How does a small protein hold on to a surface made of exposed β-strands, where backbone groups and greasy side chains lie among charged residues, many of them glutamates? That is the chemical problem at this site on the hydrogenase maturation factor HypA from a Clostridiales bacterium.

The target sequence: MHEASLANRFVQATLEEAAACGAGRVRAAGARIGELHGVIDRHLAGFYEAMTRGTIAEGARLVIERVAATSVCPECGSLVRGRPHFRRCPECGRAGLETVTGLEMELAWIEVE

The starting binder, a 63-residue miniprotein: GRVYLMLELPVTPVRVDGRPRYDVPTVDRRTGRRSPPVIVRARELIRLVRENGPASVRIRDPQ

Predicted structure:
Amino acid sequence: MHEASLANRFVQATLEEAAACGAGRVRAAGARIGELHGVIDRHLAGFYEAMTRGTIAEGARLVIERVAATSVCPECGSLVRGRPHFRRCPECGRAGLETVTGLEMELAWIEVE
Amino acid sequence: GRVYLMLELPVTPVRVDGRPRYDVPTVDRRTGRRSPPVIVRARELIRLVRENGPASVRIRDPQ
């Protein structure tokens, strides 16, 4: 149940940050989720909204930004966009592409009152 | 009001003498001040991403 565990992390981060700034209510939160994760957005948002019931974040929307994958070849330096099929650099043919974006799984902001 | 929980690390691909490089300016979110551009090679970019986590990185188009 990866979406439920992730939603719980986001709810805890939401409540911690709201408390830190003295907010009385949270109306929304924004998450960055990389395209390389198999997270189903609707399921994540549903768990988040259920888990905030009874808290100052009850009714808050979870807004999800999906982040496209990019990688970098450490040998030739090329930036490679898109999902890597074989993890080989299309410019030089060497293995070992390193992911730069597309693995995000973080709460980016909250909207408070 | 909106409260941001993460610093953004913008990365712009550039060419220096025909070779791929990466412009990585920093921005102090508290003051809004930018450091001078830091042009790095791919291996240093990889190190920066590992140290700061991928969630902070945003790849910009060079144009």

Every structure and outcome here is computed by a predictive model, and none has been tested experimentally.

At the start, the binder's first strand pairs with the target backbone from Ala108 to Val112, its helix lies across target Val72 and Val100, and its last strand runs past target Arg32. Each mutant is compared with the baseline, the best design so far.

Q: Binder Tyr22 rests on target Val72 and Leu79 and hydrogen-bonds to the backbone of Gly77 and Leu79, while binder Ala55 touches target Glu106. What follows from Tyr22 to Leu together with Ala55 to Tyr?

A: Predicted binding is reduced. Leu22 makes no lasting contact, Tyr55 only grazes Glu106, and the binder's helix loses contacts nearby. Losing the tyrosine's ring and hydroxyl is a plausible cause, though the two mutations cannot be separated.

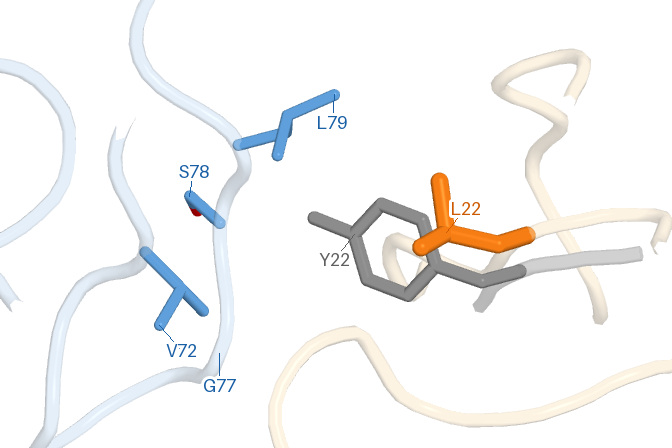
Tyr22 to Leu by target Val72, Gly77, Ser78 and Leu79, with the old side chain gray, the new one orange and the target blue. These views use one predicted model apiece and draw its polar contacts as dashes; some don't hold up in repeat predictions, and the text doesn't count them.

Q: Binder Leu5 nestles among target Glu17, Leu107, Ala108 and Trp109, with a backbone hydrogen bond to Ala108. What does Leu5 to Phe do?

A: The modelled interaction gets weaker. Phe5 keeps those contacts and also reaches target Ile110, so the contacts do not explain the loss. A rigid ring may fit less comfortably than leucine.

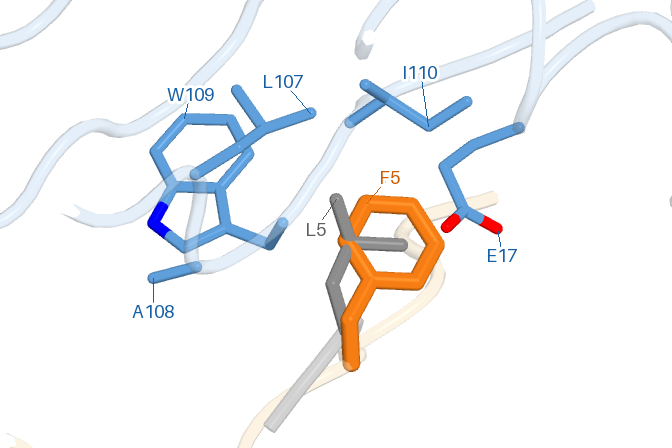
Leu5 to Phe among target Glu17, Leu107, Ala108, Trp109 and Ile110.

Q: Binder Arg2 lies against target Trp109 and forms a salt bridge with Glu111. How does Arg2 to Asp fare?

A: This mutant is far less likely to bind, by the model, which cannot place it with confidence. Aspartate is probably too short to cover the tryptophan, and it would bring a negative charge close to Glu111.

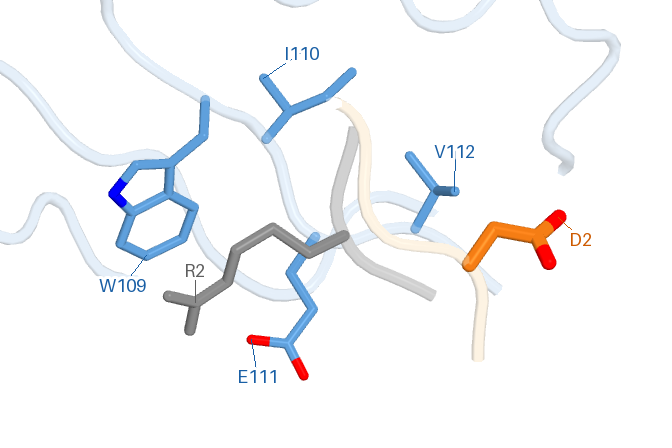
Arg2 to Asp, laid onto the baseline's pose, by target Trp109, Ile110, Glu111 and Val112.

Q: Binder Leu5, again, sits between target Glu17 and the strand from Leu107 to Trp109. What about Leu5 to Tyr?

A: The mutation is predicted to be severely damaging. Tyr5 touches only Trp109 and loses the backbone bond to Ala108. Binder Arg2 takes over the bond to target Val112 from Gly1, suggesting that the strand slips out of register because the bulky, polar-tipped ring fits poorly.

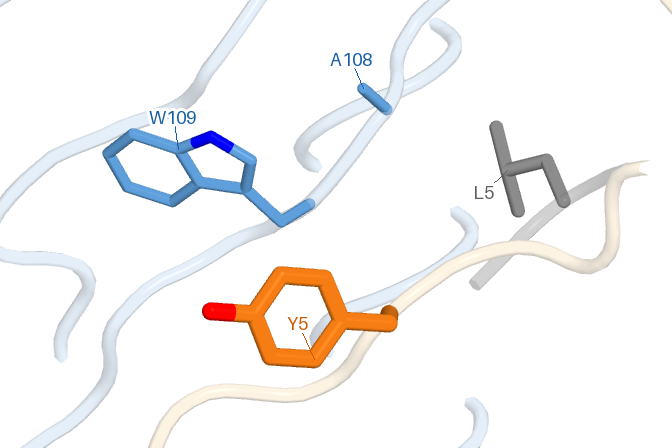
Leu5 to Tyr by target Ala108 and Trp109, with the old binder laid onto the new pose.

Q: In the binder's helix, Val49 leans on target Val100. What is the effect of Val49 to Tyr?

A: Predicted binding falls. Tyr49 still meets Val100 and finds no new partner, so the contacts offer no clear reason. The extra bulk may simply be awkward here.

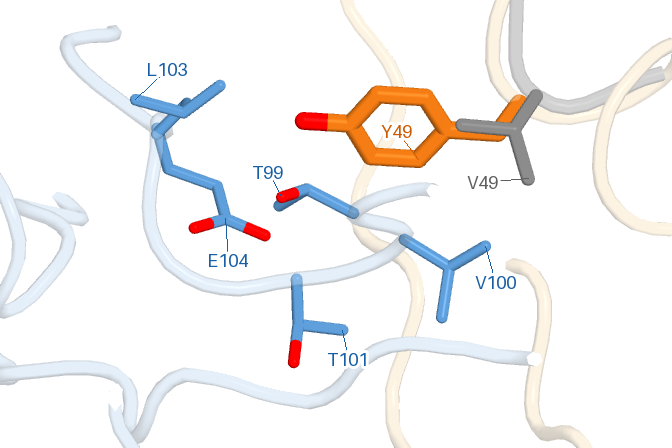
Val49 to Tyr near target Thr99, Val100, Thr101, Leu103 and Glu104.

Q: Binder Ile46 touches target Val72, Pro74 and Glu98. What happens with Ile46 to Glu?

A: The model makes this mutant less likely to bind. Glu46 keeps Val72 but sits near the like charge of Glu98, and binder Arg43 lets go of target Pro74 and Glu75. Repulsion and lost nonpolar packing probably both contribute.

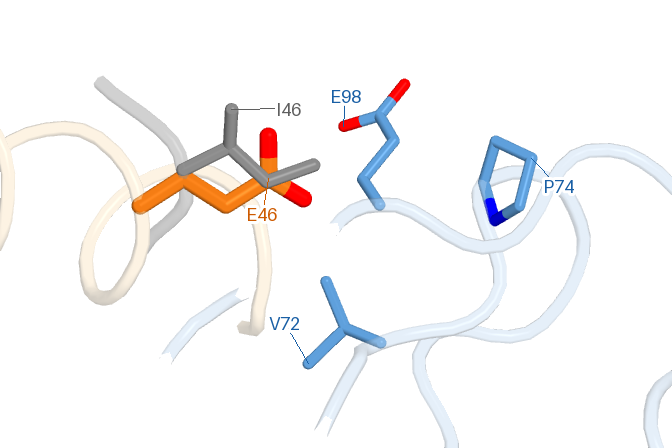
Ile46 to Glu by target Val72, Pro74 and Glu98.

Q: Binder Val3 pairs with target Ile110 through its backbone. Does Val3 to Ile change anything?

A: Predicted binding is essentially unchanged, and the baseline stays. Ile3 keeps the backbone bond and adds packing against target Cys21, Ile110 and Val112. Both residues are β-branched and suit a strand, which may matter more than the added reach.

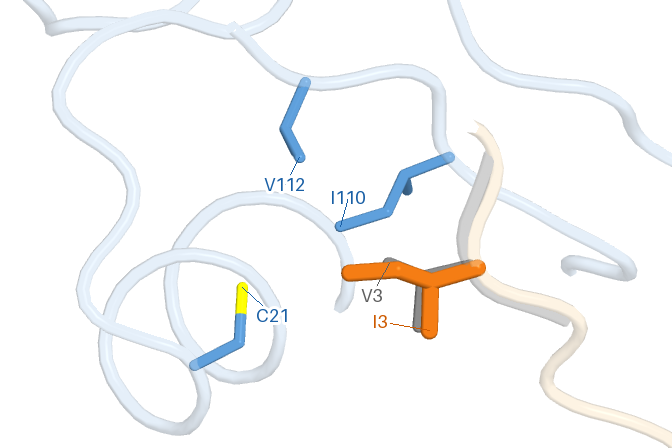
Val3 to Ile by target Cys21, Ile110 and Val112.

Q: Binder Arg50 forms a salt bridge with target Glu98. What comes of Arg50 to Val?

A: The mutation is predicted to be tolerated, without gain. Val50 has no persistent contact, and binder Arg43 also loses its bridge to target Glu75. These ion pairs seem to contribute little, perhaps because water competes for the charges.

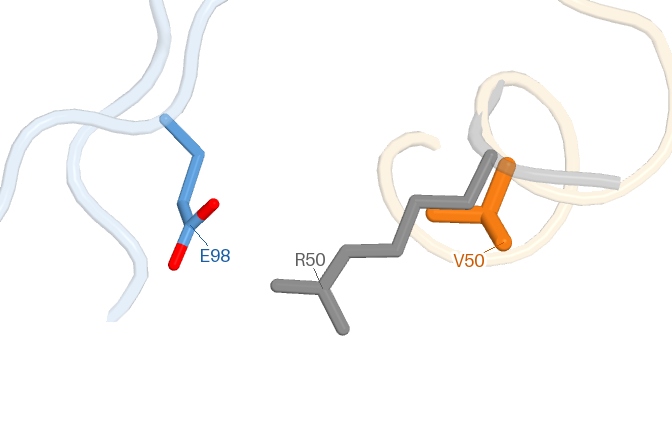
Arg50 to Val near target Glu98.

Q: Binder Arg47, also in the helix, makes no sustained contact with the target. How does Arg47 to Ala turn out?

A: The modelled interaction stays about the same. Ala47 is likewise out of contact, and target Val100 now meets binder Leu45 instead of Val49. Position 47 appears to have little part in the interface.

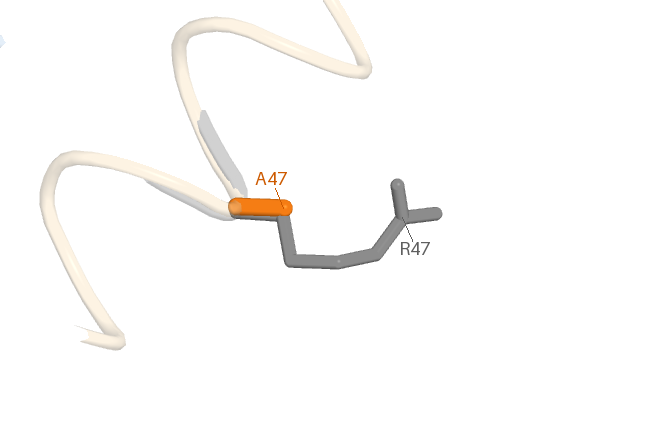
Arg47 to Ala, with no target residue close enough to draw.

Q: Binder Pro20 rests on target Gly77 and Ser78, and binder Arg58 pairs with target Glu65 while lying near the like charge of Arg32. What do Pro20 to His and Arg58 to Lys do together?

A: Predicted binding hardly moves. His20 keeps the proline's contacts and adds a hydrogen bond to target Glu91, while Lys58 disengages. A gain may offset a loss, or neither may matter much.

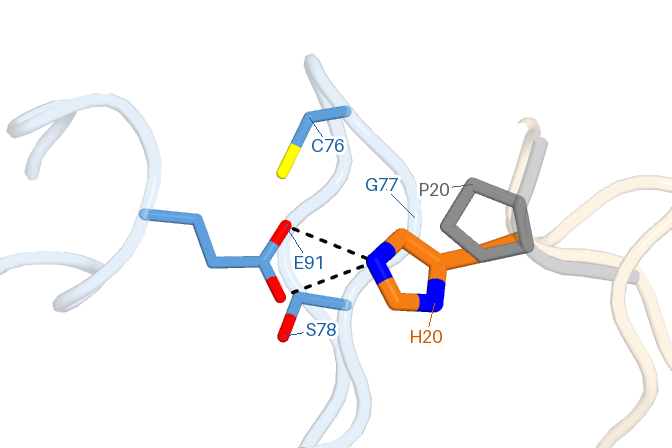
Pro20 to His by target Cys76, Gly77, Ser78 and Glu91.

Q: Still in the starting design, binder Pro10 has no regular target contact, and binder Leu45 only brushes target Val72 and Val100. What results from Pro10 to Val with Leu45 to Phe?

A: Predicted binding is improved, and this mutant becomes the baseline, carrying both mutations forward. Phe45 settles against both valines, while Val10 stays out of contact. Elsewhere, binder Val3 reaches target Glu17, binder Leu5 reaches Ile110, and binder Glu8 pairs with Arg32. A ring filling a nonpolar gap is the likeliest reason, although Val10 could help through the binder's fold.

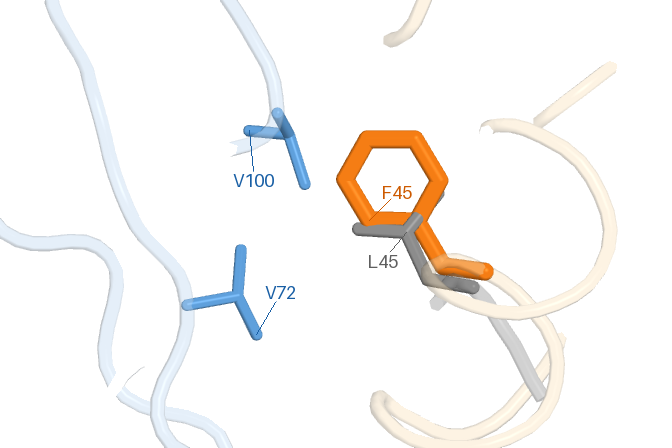
Leu45 to Phe by target Val72 and Val100.

Q: Binder Leu5 now touches target Glu17 and Leu107 through Ile110, and binder Glu8 has its salt bridge to target Arg32. What about Leu5 to Phe with Glu8 to Met?

A: The pair is predicted to be damaging. Phe5 retains only Trp109, Met8 skims target Arg32 and Ala108, and the first strand slips as it does with Tyr5. Phe5 alone also lowers predicted binding in the starting design, so the ring is a suspect, but the lost bridge may contribute.

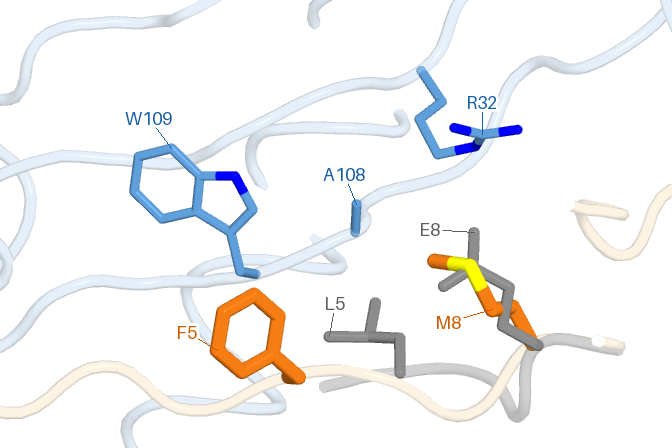
Leu5 to Phe and Glu8 to Met by target Arg32, Ala108 and Trp109, with the old binder laid onto the new pose.

Q: Binder Gly1 makes a backbone hydrogen bond to target Val112. What is the result of Gly1 to Arg?

A: The mutant is about as likely to bind as the baseline, by the model, and is not kept. Arg1 preserves the bond and lies against Val112. This terminal position seems to work mainly through its backbone.

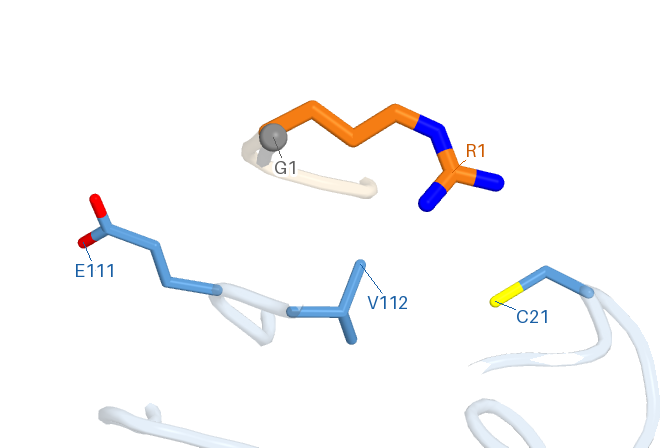
Gly1 to Arg near target Cys21, Glu111 and Val112.

Q: Binder Arg2 engages target Trp109 and Glu111, and binder Ile59 touches target Leu79 and Thr101. How do Arg2 to Met and Ile59 to Leu fare?

A: Together they are predicted to be tolerated, leaving the baseline in place. Met2 lies along Trp109 and Glu111 without a salt bridge, and Leu59 trades Leu79 for target Thr70. Set beside Asp2, this suggests that position 2 needs length and no negative charge more than it needs a positive one.

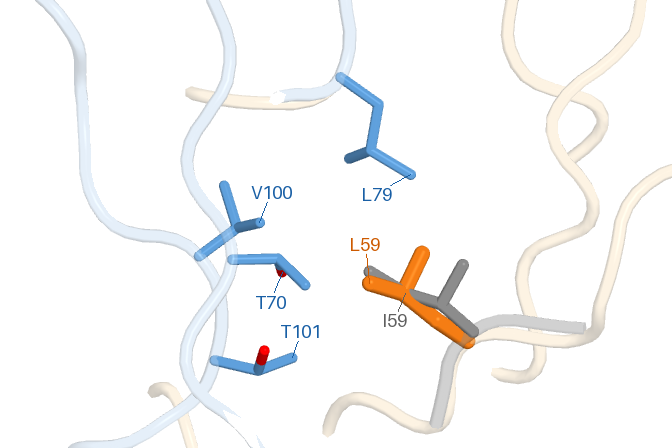
Ile59 to Leu by target Thr70, Leu79, Val100 and Thr101.

Q: Binder Met6 lies against target Glu106 and Ala108. What does Met6 to Arg bring?

A: The modelled interaction gets stronger, and Arg6 joins the baseline. It still packs against Glu106 and now forms a salt bridge with it. Binder Ser56 also hydrogen-bonds to Glu106, while binder Glu8 and Ala55 lose their contacts. Arginine probably suits this spot because it keeps a long aliphatic stem and adds a complementary charge.

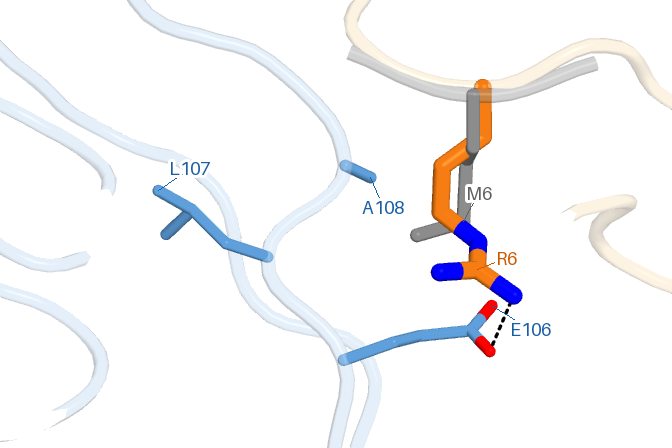
Met6 to Arg by target Glu106, Leu107 and Ala108.

Q: Binder Tyr4 packs against target Trp109, and binder Ile59 now meets target Thr70, Leu79 and Thr101. What follows from Tyr4 to Ile with Ile59 to Val?

A: Predicted binding is sharply reduced. Ile4 makes only glancing contact with target Ala108 and Trp109, and Val59 keeps only Leu79. Both side chains shrink, so lost packing is the likely cause, but neither mutation can be blamed alone.

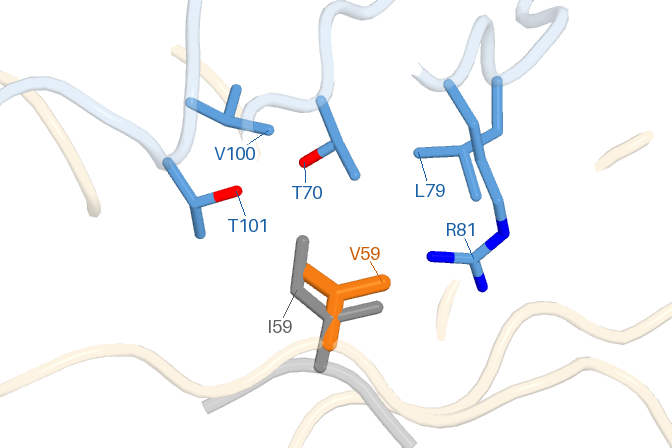
Ile59 to Val by target Thr70, Leu79, Arg81, Val100 and Thr101.

The best design overall carries Pro10 to Val, Leu45 to Phe and Met6 to Arg. By the model, it is far more likely to bind than the starting design, and its interface is predicted with confidence.

Its sequence: GRVYLRLELVVTPVRVDGRPRYDVPTVDRRTGRRSPPVIVRAREFIRLVRENGPASVRIRDPQ

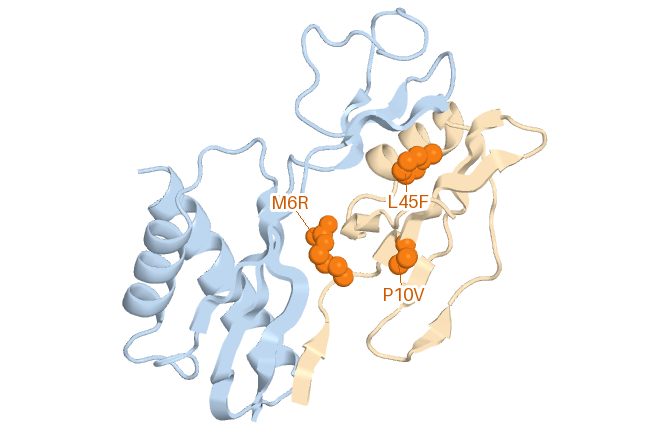
The final complex, with the target pale blue, the binder pale orange and the side chains that differ from the start as orange spheres.

What, then, does this target want? The predictions favor a binder strand held in register along target Ala108 to Val112, with leucine at binder position 5 and a long side chain at 2 covering target Trp109. Arginine at binder position 6 suits target Glu106. On the helix, they favor nonpolar residues over target Val72 and Val100: isoleucine at 46, compact valine at 49 and probably phenylalanine at 45. Binder Tyr4, Tyr22 and isoleucine or leucine at 59 look worth keeping, though each is tested only in paired mutations.

The predictions disfavor aromatic rings at binder position 5, tyrosine at 49, and acidic residues at 2 or 46, where they would face target glutamates. Binder positions 1, 3, 47 and 50 accept the substitutions tried, and extra contacts alone do not ensure better predicted binding.